# Tuning a minibinder against a chorismate lyase

The binder covers a β-sheet face of a chorismate lyase from an unclassified *Kitasatospora*. This surface mixes hydrophobic side chains with arginines and is bordered by a proline-rich loop. The binder itself has 64 residues in four helices.

Target sequence: MPSTTTATGIPAHAFADPFTRRLLGRTASTTAQLEERLGTRLRLRLIDQRLVVPDPPAQEAHLVRRTELRTPEGLVVSRNLVLGRLPEQQELTEIVTGLTEPLGRALAAHGITEHRTPLGVSLSRWPDGTTAVRRRYLLRIGQEAPLYVLELFNPAVVPATPADSTPDDTTPADTTPADTSRWAA

Starting binder: SWDEILRLLRDLARRRGEEDAIFFDELAEILEDFDNLEEILEFLRDMGFPQILEKVIDYLRDNR

Folding the sequences together gives this model.
């Protein structure tokens, strides 16, 4: 299951669904894109948050944070993990540990520019057993140490259906990361 | 060797208490997603875990 390709894993064009391709192909706010698709605001639910000092003698606190984004009706749209050193700036600390706003929305509301280093897209399972898109990246804000971000998306909102009907017979290689017939199981 | 790095991290977690264990368990799961040792070391360097990185390097050196 590990990535067998370059640094980015499964490319966005390997997915049939246009929204999935757009979500994975852009660095724009994930929350805003999901809200536009669903026609509703998403709410943050904190599942677990721990602050630890794991690297003595260094004293920097580190964050382990699991959240969900939900519709007002209670549909879980994404499940997320954030791990890394707590920001030194108080405002950023409050944003990344916040209880009410999705991280991307909070950063945008404060006019804070962030950058993402992709770590790859892969497939995993949603709790109901269906195939789900999983995305990993490093979130970089100013001079702070980066935060690791993992996002798992509900397949009912972000379909993981592989592109199947357009043959890739024009490509020089047939080593695509997943045989499209295989992951449609 | 991969399994040994993960065991080292989990051993470190056990020595530091339950809250630290959760962090190291999550970190271990993250590291399983990388394809090779070079990517793991680059990740640890990028994330700013200098003592954890040093311990992994020392362990690999001592157990070659």
């Amino acid at each position: 299951m590990p990535s067998t390709t370059t640094a980015t894993g499964i490319p966005a064009h390997a997915f049939a669904d246009p929204f999935t391709r757009r979500l994975l192909g852009r660095t724009a706010s994930t929350t805003a894109q999901l809200e536009e698709r669903l026609g509703t605001r998403l709410r943050l639910r904190l599942i677990d948050q721990r602050l630890v000092v794991p690297d003595p003698p260094a004293q920097e606190a580190h964050l382990v944070r699991r959240t969900e984004l939900r519709t007002p009706e209670g549909l879980v749209v994404s499940r997320n993990l954030v791990l890394g050193r707590l920001p030194e700036q108080q405002e950023l600390t409050e944003i990344v540990t916040g209880l009410t706003e999705p991280l991307g929305r909070a950063l945008a509301a404060h006019g804070i520019t962030e950058h993402r280093t992709p770590l790859g897209v892969s497939l995993s399972r949603w709790p109901d057993g269906t195939t789900a898109v999983r995305r990993r990246y490093l979130l970089r804000i100013g001079q702070e140490a980066p935060l690791y971000v993992l996002e798992l998306f509900n397949p009912a909102v972000v379909p993981a259906t592989p592109a199947d009907s357009t043959p890739d017979d024009t490509t020089p290689a047939d080593t695509t990361p997943a045989d499209t017939s295989r992951w449609a199981a | 060797s991969w399994d040994e790095i993960l065991r080292l991290l989990r051993d470190l977690a056990r020595r530091r208490g339950e809250e630290d264990a959760i962090f190291f368990d999550e970190l271990a799961e993250i590291l399983e997603d990388f394809d090779n040792l070079e990517e793991i070391l680059e990740f640890l360097r990028d994330m700013g875990f200098p003592q954890i990185l040093e311990k992994v390097i020392d362990y690999l050196r001592d157990n070659r």

All structures and changes in binding described here are computer predictions, with nothing measured in the lab. Each trial edits the working design, the best binder so far, and is compared with it.

## 1. D35T/D46I

Binder Asp35 lies in a loop with no stable target contact, while Asp46 in helix 3 grazes target Leu138, Arg140 and Pro146. The pair is predicted to be neutral and is not kept. Thr35 and Ile46 engage the target no more than the aspartates did, and binder Phe43 loses target Leu138.

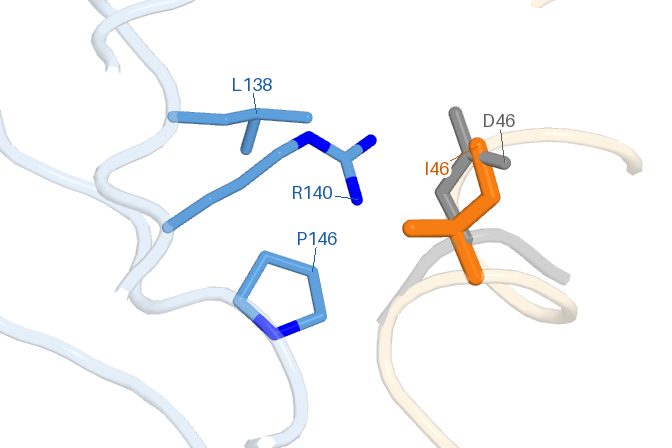
D46I beside target Leu138, Arg140 and Pro146, with the old side chain gray, the new one orange and target residues blue. Only one of the repeated predictions is pictured each time, with dashes for its possible hydrogen bonds; the text goes by what most predictions agree on, which may be fewer bonds.

## 2. E19N/D35S/F49Y

Binder Glu19 in helix 2 brushes target Arg50 and Val52, Asp35 is free of the target, and loop residue Phe49 rests on target His62 and Leu83. Predicted affinity holds steady, so the working design stays. Asn19 hydrogen-bonds to target Arg50, and Tyr49 to target His62. However, Tyr49 leaves target Leu83 and binder Phe23 loses target His62, so polar gains may be offset by lost packing.

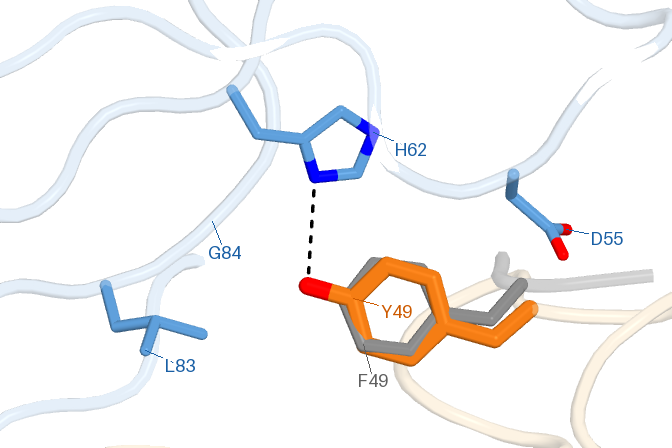
F49Y with target Asp55, His62, Leu83 and Gly84.

## 3. E26Y/I30A/I52L

In binder helix 2, Glu26 touches target Val64 and forms a salt bridge with Arg66, while Ile30 sits against target Leu81, Leu83 and Tyr148. Binder Ile52 in helix 4 packs against target Asp55 and makes a backbone hydrogen bond to it. This variant is inferior by the score and is dropped.

Tyr26 spreads over the target sheet and hydrogen-bonds to Arg66, but Ala30 retains only target Tyr148, and Leu52 only the backbone bond. Lost packing may outweigh the tyrosine's gains, though no edit is isolated.

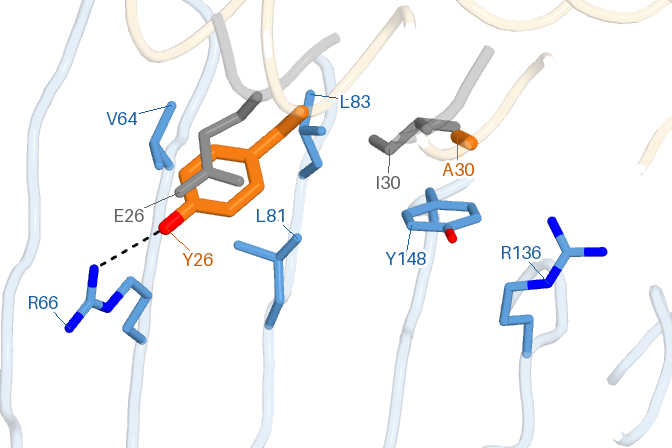
E26Y/I30A with target Val64, Arg66, Leu81, Leu83 and Tyr148.

## 4. E26T/D46V

Binder Glu26 again starts against target Val64 and Arg66, with Asp46 at the rim. Predicted affinity increases, and both edits enter the working design. Thr26 gives up the salt bridge and nestles against target Val64, Leu81 and Leu83, while Val46 remains peripheral. A compact, partly nonpolar side chain plausibly suits this greasy patch better than a carboxylate, but the two edits share the credit.

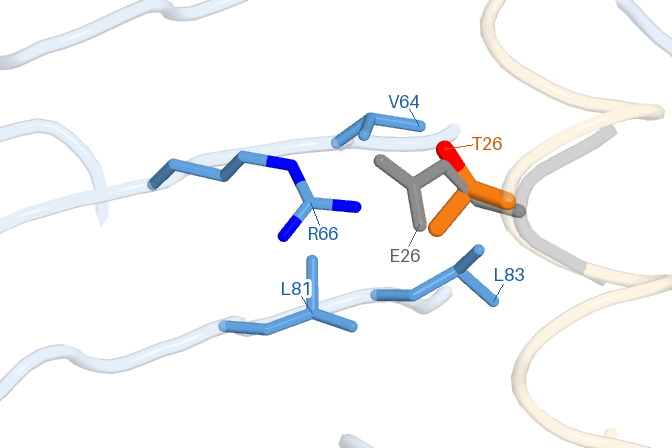
E26T with target Val64, Arg66, Leu81 and Leu83.

## 5. E29L/D33E/Q51K

Binder Glu29 and Asp33, both in helix 2, form salt bridges with target Arg66 and Arg134, respectively. Binder Gln51 contacts target Asp55 and Pro57. The combination is predicted to be strongly deleterious and is discarded.

The binder shifts: Leu29 meets target Val64, Glu33 takes over target Arg66, and Lys51 keeps only packing against target Asp55. Binder Phe23 loses target Pro54 and Val64. The original acids may help hold the helix in register.

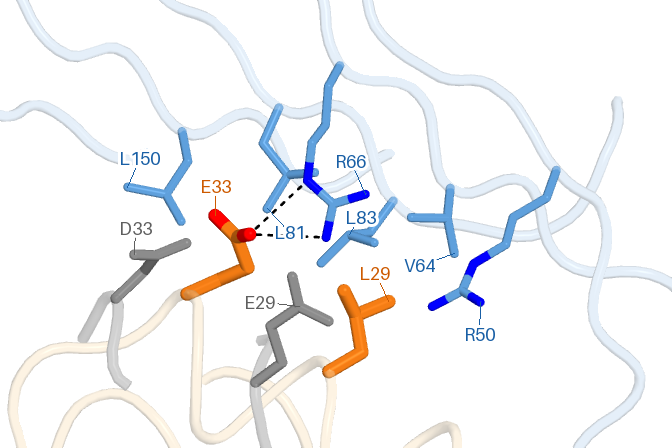
D33E/E29L near target Val64, Arg66 and Leu81, with the old binder laid onto the new pose.

## 6. F24Y/L27F/F34M

Binder Phe24 lies against target Pro54, Leu27 skims target Leu83, and loop residue Phe34 skims target Arg136. The variant scores far below the working design, which stands.

Tyr24 adds a hydrogen bond to the backbone of target Pro54 as binder Arg16 loses its own. Phe27 presses on target Leu83, and Met34 has no lasting contact. These changes hardly explain so large a drop; disturbed packing within the binder is one possibility.

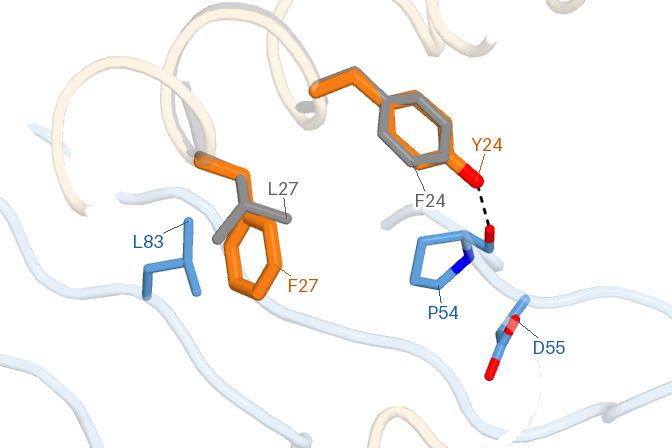
F24Y/L27F with target Pro54, Asp55 and Leu83.

## 7. P50R

Binder Pro50, at the start of helix 4, only grazes target Asp55. Its replacement is predicted to be beneficial and is carried forward. Binder Arg50 makes no stable contact itself, but neighboring Phe49 gains target Gly84 and Arg85. The effect is probably indirect, perhaps because removing proline's ring lets the adjacent loop settle differently.

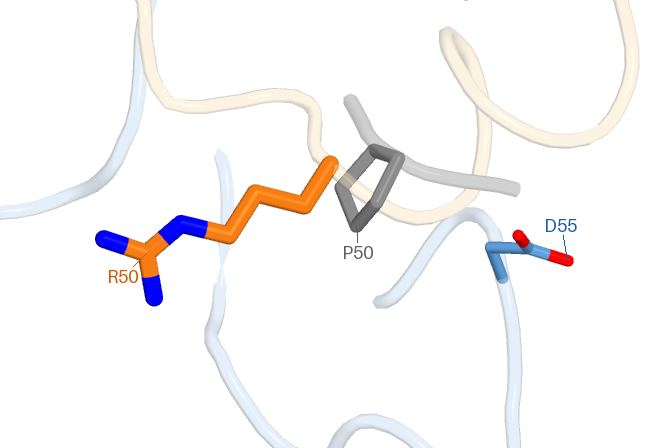
P50R beside target Asp55.

## 8. I30V/L60V

Binder Ile30 contacts target Leu81, Leu83 and Tyr148, whereas Leu60 in helix 4 is outside the interface. The edits are expected neither to help nor to hurt and are left out. Val30 keeps only target Tyr148. Alanine did the same in trial 3, so losing the two leucine contacts seems insufficient to explain that earlier decline.

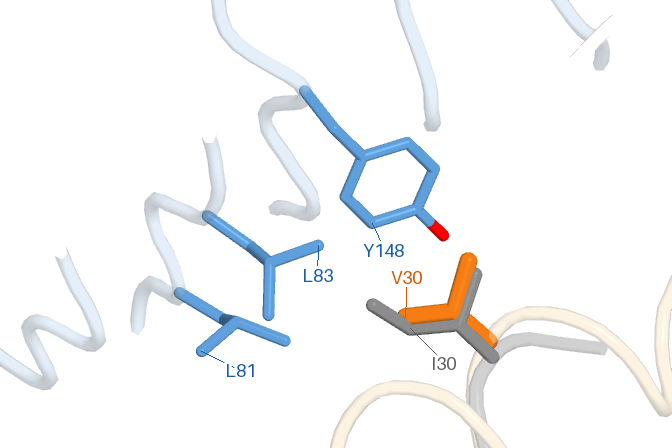
I30V with target Leu81, Leu83 and Tyr148.

## 9. I30W/G48Q/Q51W

Binder Ile30 occupies the same hydrophobic patch, loop residue Gly48 brushes target Arg85, and Gln51 rests on target Asp55. Predicted affinity decreases sharply, and the edits are set aside.

The binder adopts a different pose, with Trp30 on target Pro54, His62, Val64 and Leu83, where binder Phe23 normally sits. Gln48 and Trp51 make little or no contact. Tryptophan may be too bulky for the original site, although replacing the flexible glycine could also matter.

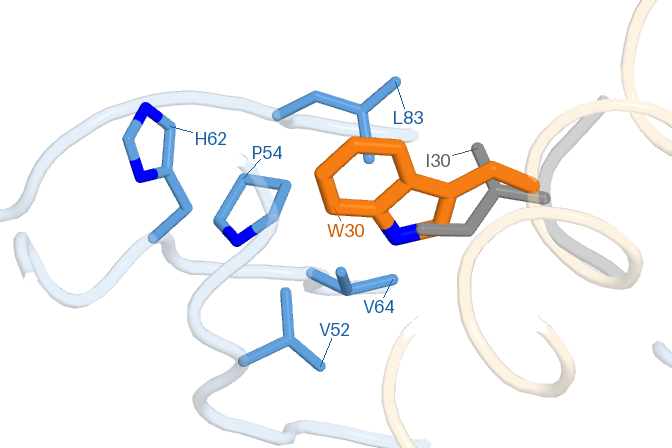
I30W with target Val52, Pro54, His62, Val64 and Leu83, the old binder laid onto the new pose.

## 10. A13G/I22V/F49L

Binder Ala13 in helix 1 is clear of the target, Ile22 leans on target Arg50, and Phe49 touches target His62, Leu83, Gly84 and Arg85. This trio is superior by the score and joins the working design.

Val22 keeps its partner, and Leu49 sits against target Asp55 and His62. Binder Met47 gains target Leu83, binder Arg50 forms a backbone hydrogen bond to target Asp55, and binder Glu19 pairs with target Arg50. The smaller leucine may let its neighbors move closer, though it is not tested alone.

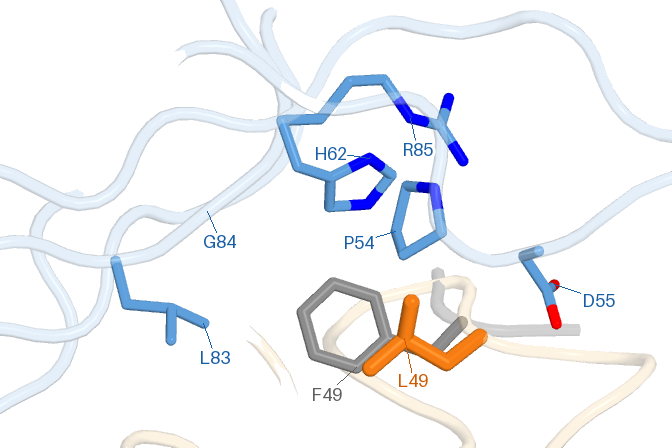
F49L with target Pro54, Asp55, His62, Leu83, Gly84 and Arg85.

## 11. I30V/E39Q/M47L

Binder Ile30 holds its usual patch. In helix 3, Glu39 has no partner, and Met47 spans target Leu83, Pro146 and Leu147. The set is predicted to be neutral and is not adopted. Val30 loses target Leu81, while Leu47 turns to target Leu83 and Gly84 and makes a backbone hydrogen bond to His62. Binder Val46 picks up target Pro146, suggesting an even exchange.

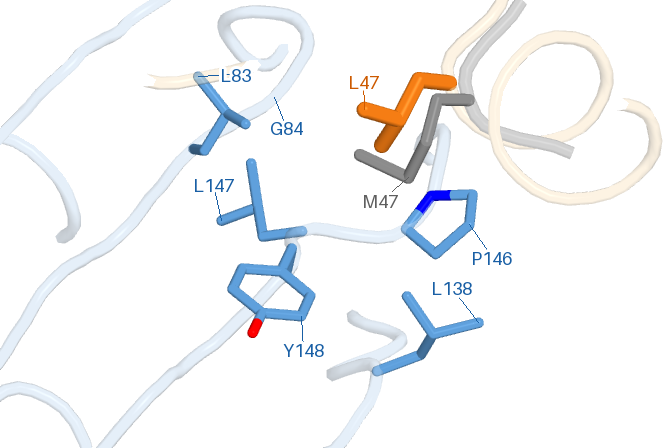
M47L with target Leu83, Gly84, Pro146 and Leu147.

## 12. E19N/I30V/M47L

Binder Glu19 now has a salt bridge to target Arg50, and Ile30 and Met47 start as before. The variant scores level with the working design, which remains. Asn19 substitutes a hydrogen bond, Val30 keeps only target Tyr148, and Leu47 repeats its rearrangement. A negative charge at position 19 appears dispensable.

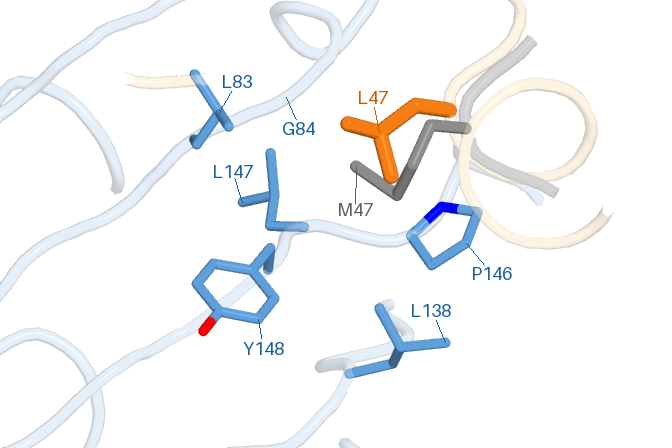
M47L among target Leu83, Gly84, Leu138, Pro146, Leu147 and Tyr148.

## 13. D20L/M47L

Binder Asp20 in helix 2 lightly touches target Val52, and Met47 lies against target Leu83, Pro146 and Leu147. Together the edits are expected to hurt, so neither is retained. Leu20 covers target Val52 and Pro54, but Leu47 makes only glancing contacts, and binder Glu19 loses its salt bridge. Since Leu47 was tolerated in the previous two trials, its effect probably depends on context.

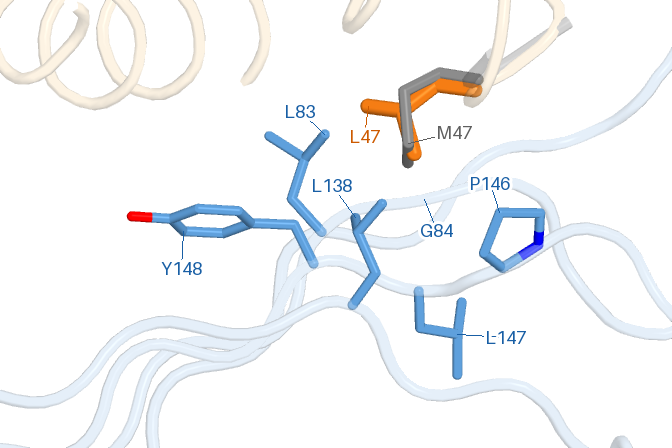
M47L near target Leu83, Pro146, Leu147 and Tyr148.

## 14. W2K/I5V/E19N

Binder Trp2 and Ile5 in helix 1 lie away from the target, while Glu19 pairs with target Arg50. The variant scores above the working design and replaces it. Asn19 both hydrogen-bonds to the arginine and packs against it. Yet E19N appeared in two neutral trials, and Lys2 and Val5 have no stable target contact, so the interface does not clearly explain the gain.

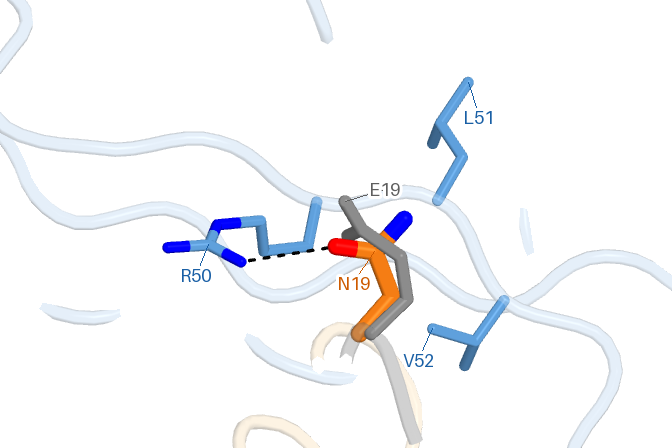
E19N with target Arg50, Leu51 and Val52.

## 15. D20L/I57E

Binder Asp20 again grazes target Val52, and Ile57 in helix 4 is off the interface. Predicted affinity is essentially unchanged, and the edits are passed over. Leu20 reaches target Val52 and Pro54, while binder Met47 loses target Leu83. The leucine thus seems tolerable here, though its extra packing brings no evident benefit.

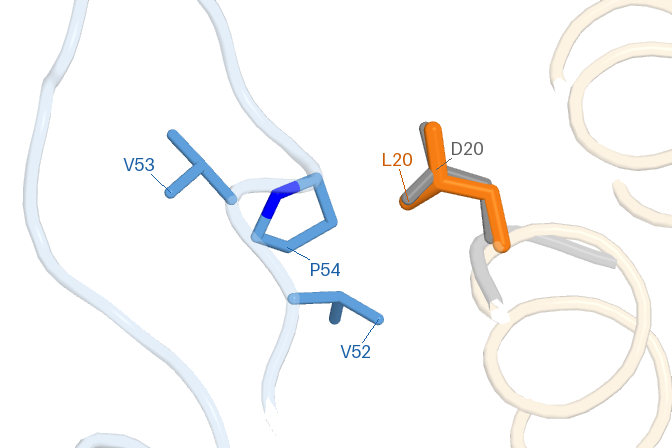
D20L with target Val52, Val53 and Pro54.

## 16. I30V/E32K/E54R

Binder Ile30 touches target Leu81, Leu83 and Tyr148, while Glu32 and Glu54 have no target partners. These edits are predicted to be neutral and are not kept. Val30 retains only target Tyr148, and binder Thr26 and Met47 both lose target Leu83. Lys32 and Arg54 stay out of contact, which may be why reversing their charges is tolerated.

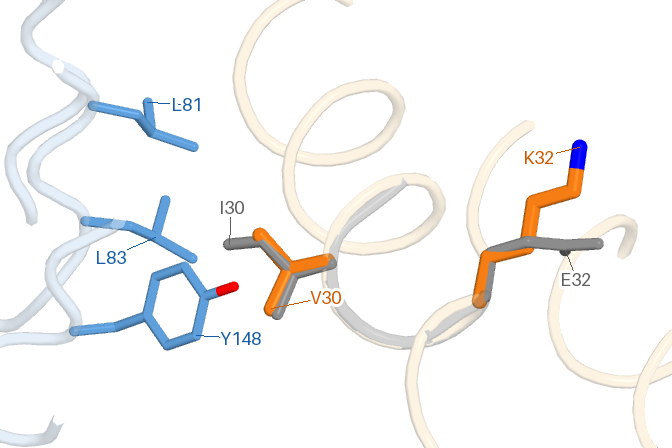
I30V/E32K with target Leu81, Leu83 and Tyr148.

## What the target asks of a binder

The best design comes from trial 14 and scores far above the start, with a confidently predicted interface. It carries W2K/I5V/A13G/E19N/I22V/E26T/D46V/F49L/P50R.

Final binder: SKDEVLRLLRDLGRRRGENDAVFFDTLAEILEDFDNLEEILEFLRVMGLRQILEKVIDYLRDNR

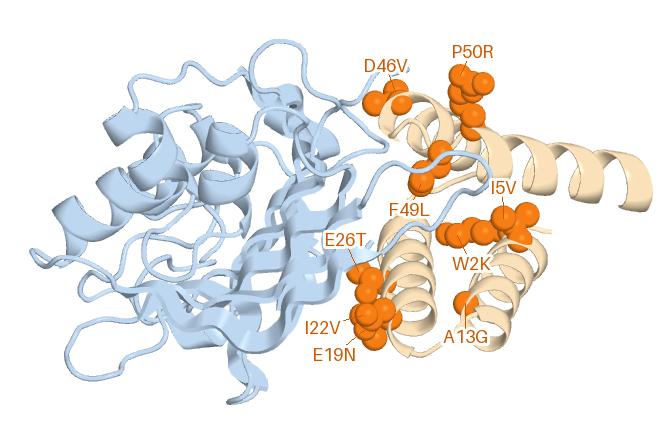
The final complex, with the target pale blue, the binder pale orange and side chains that differ from the start as orange spheres.

The predictions favor a largely nonpolar face on binder helix 2. Phe23 and Phe24 meet target Pro54, with Phe23 extending onto the sheet. Compact Thr26 and a branched Ile or Val at 30 face the patch formed by target Val64, Leu81, Leu83 and Tyr148. From binder helix 3, Phe43 and Met47 cover the region around target Pro146 and Tyr148.

Around this core, the favored designs offer polar partners to the target's arginines: Glu18 and Asn19 for Arg50, Glu29 for Arg66, and Asp33 for Arg134. At the proline-rich loop, binder Arg16 bonds to the backbone of target Pro54, while binder residues 50 to 52 make backbone hydrogen bonds to target Asp55. Leucine at binder position 49 and arginine rather than proline at 50 accompany this arrangement.

The predictions argue against combinations that crowd binder positions 24, 27 or 30 with larger aromatics, or that disturb the acids at 29 and 33, although none of those edits was tested alone. Extra contacts by themselves are not reliably expected to improve binding, and the favored edits all preserve the overall pose.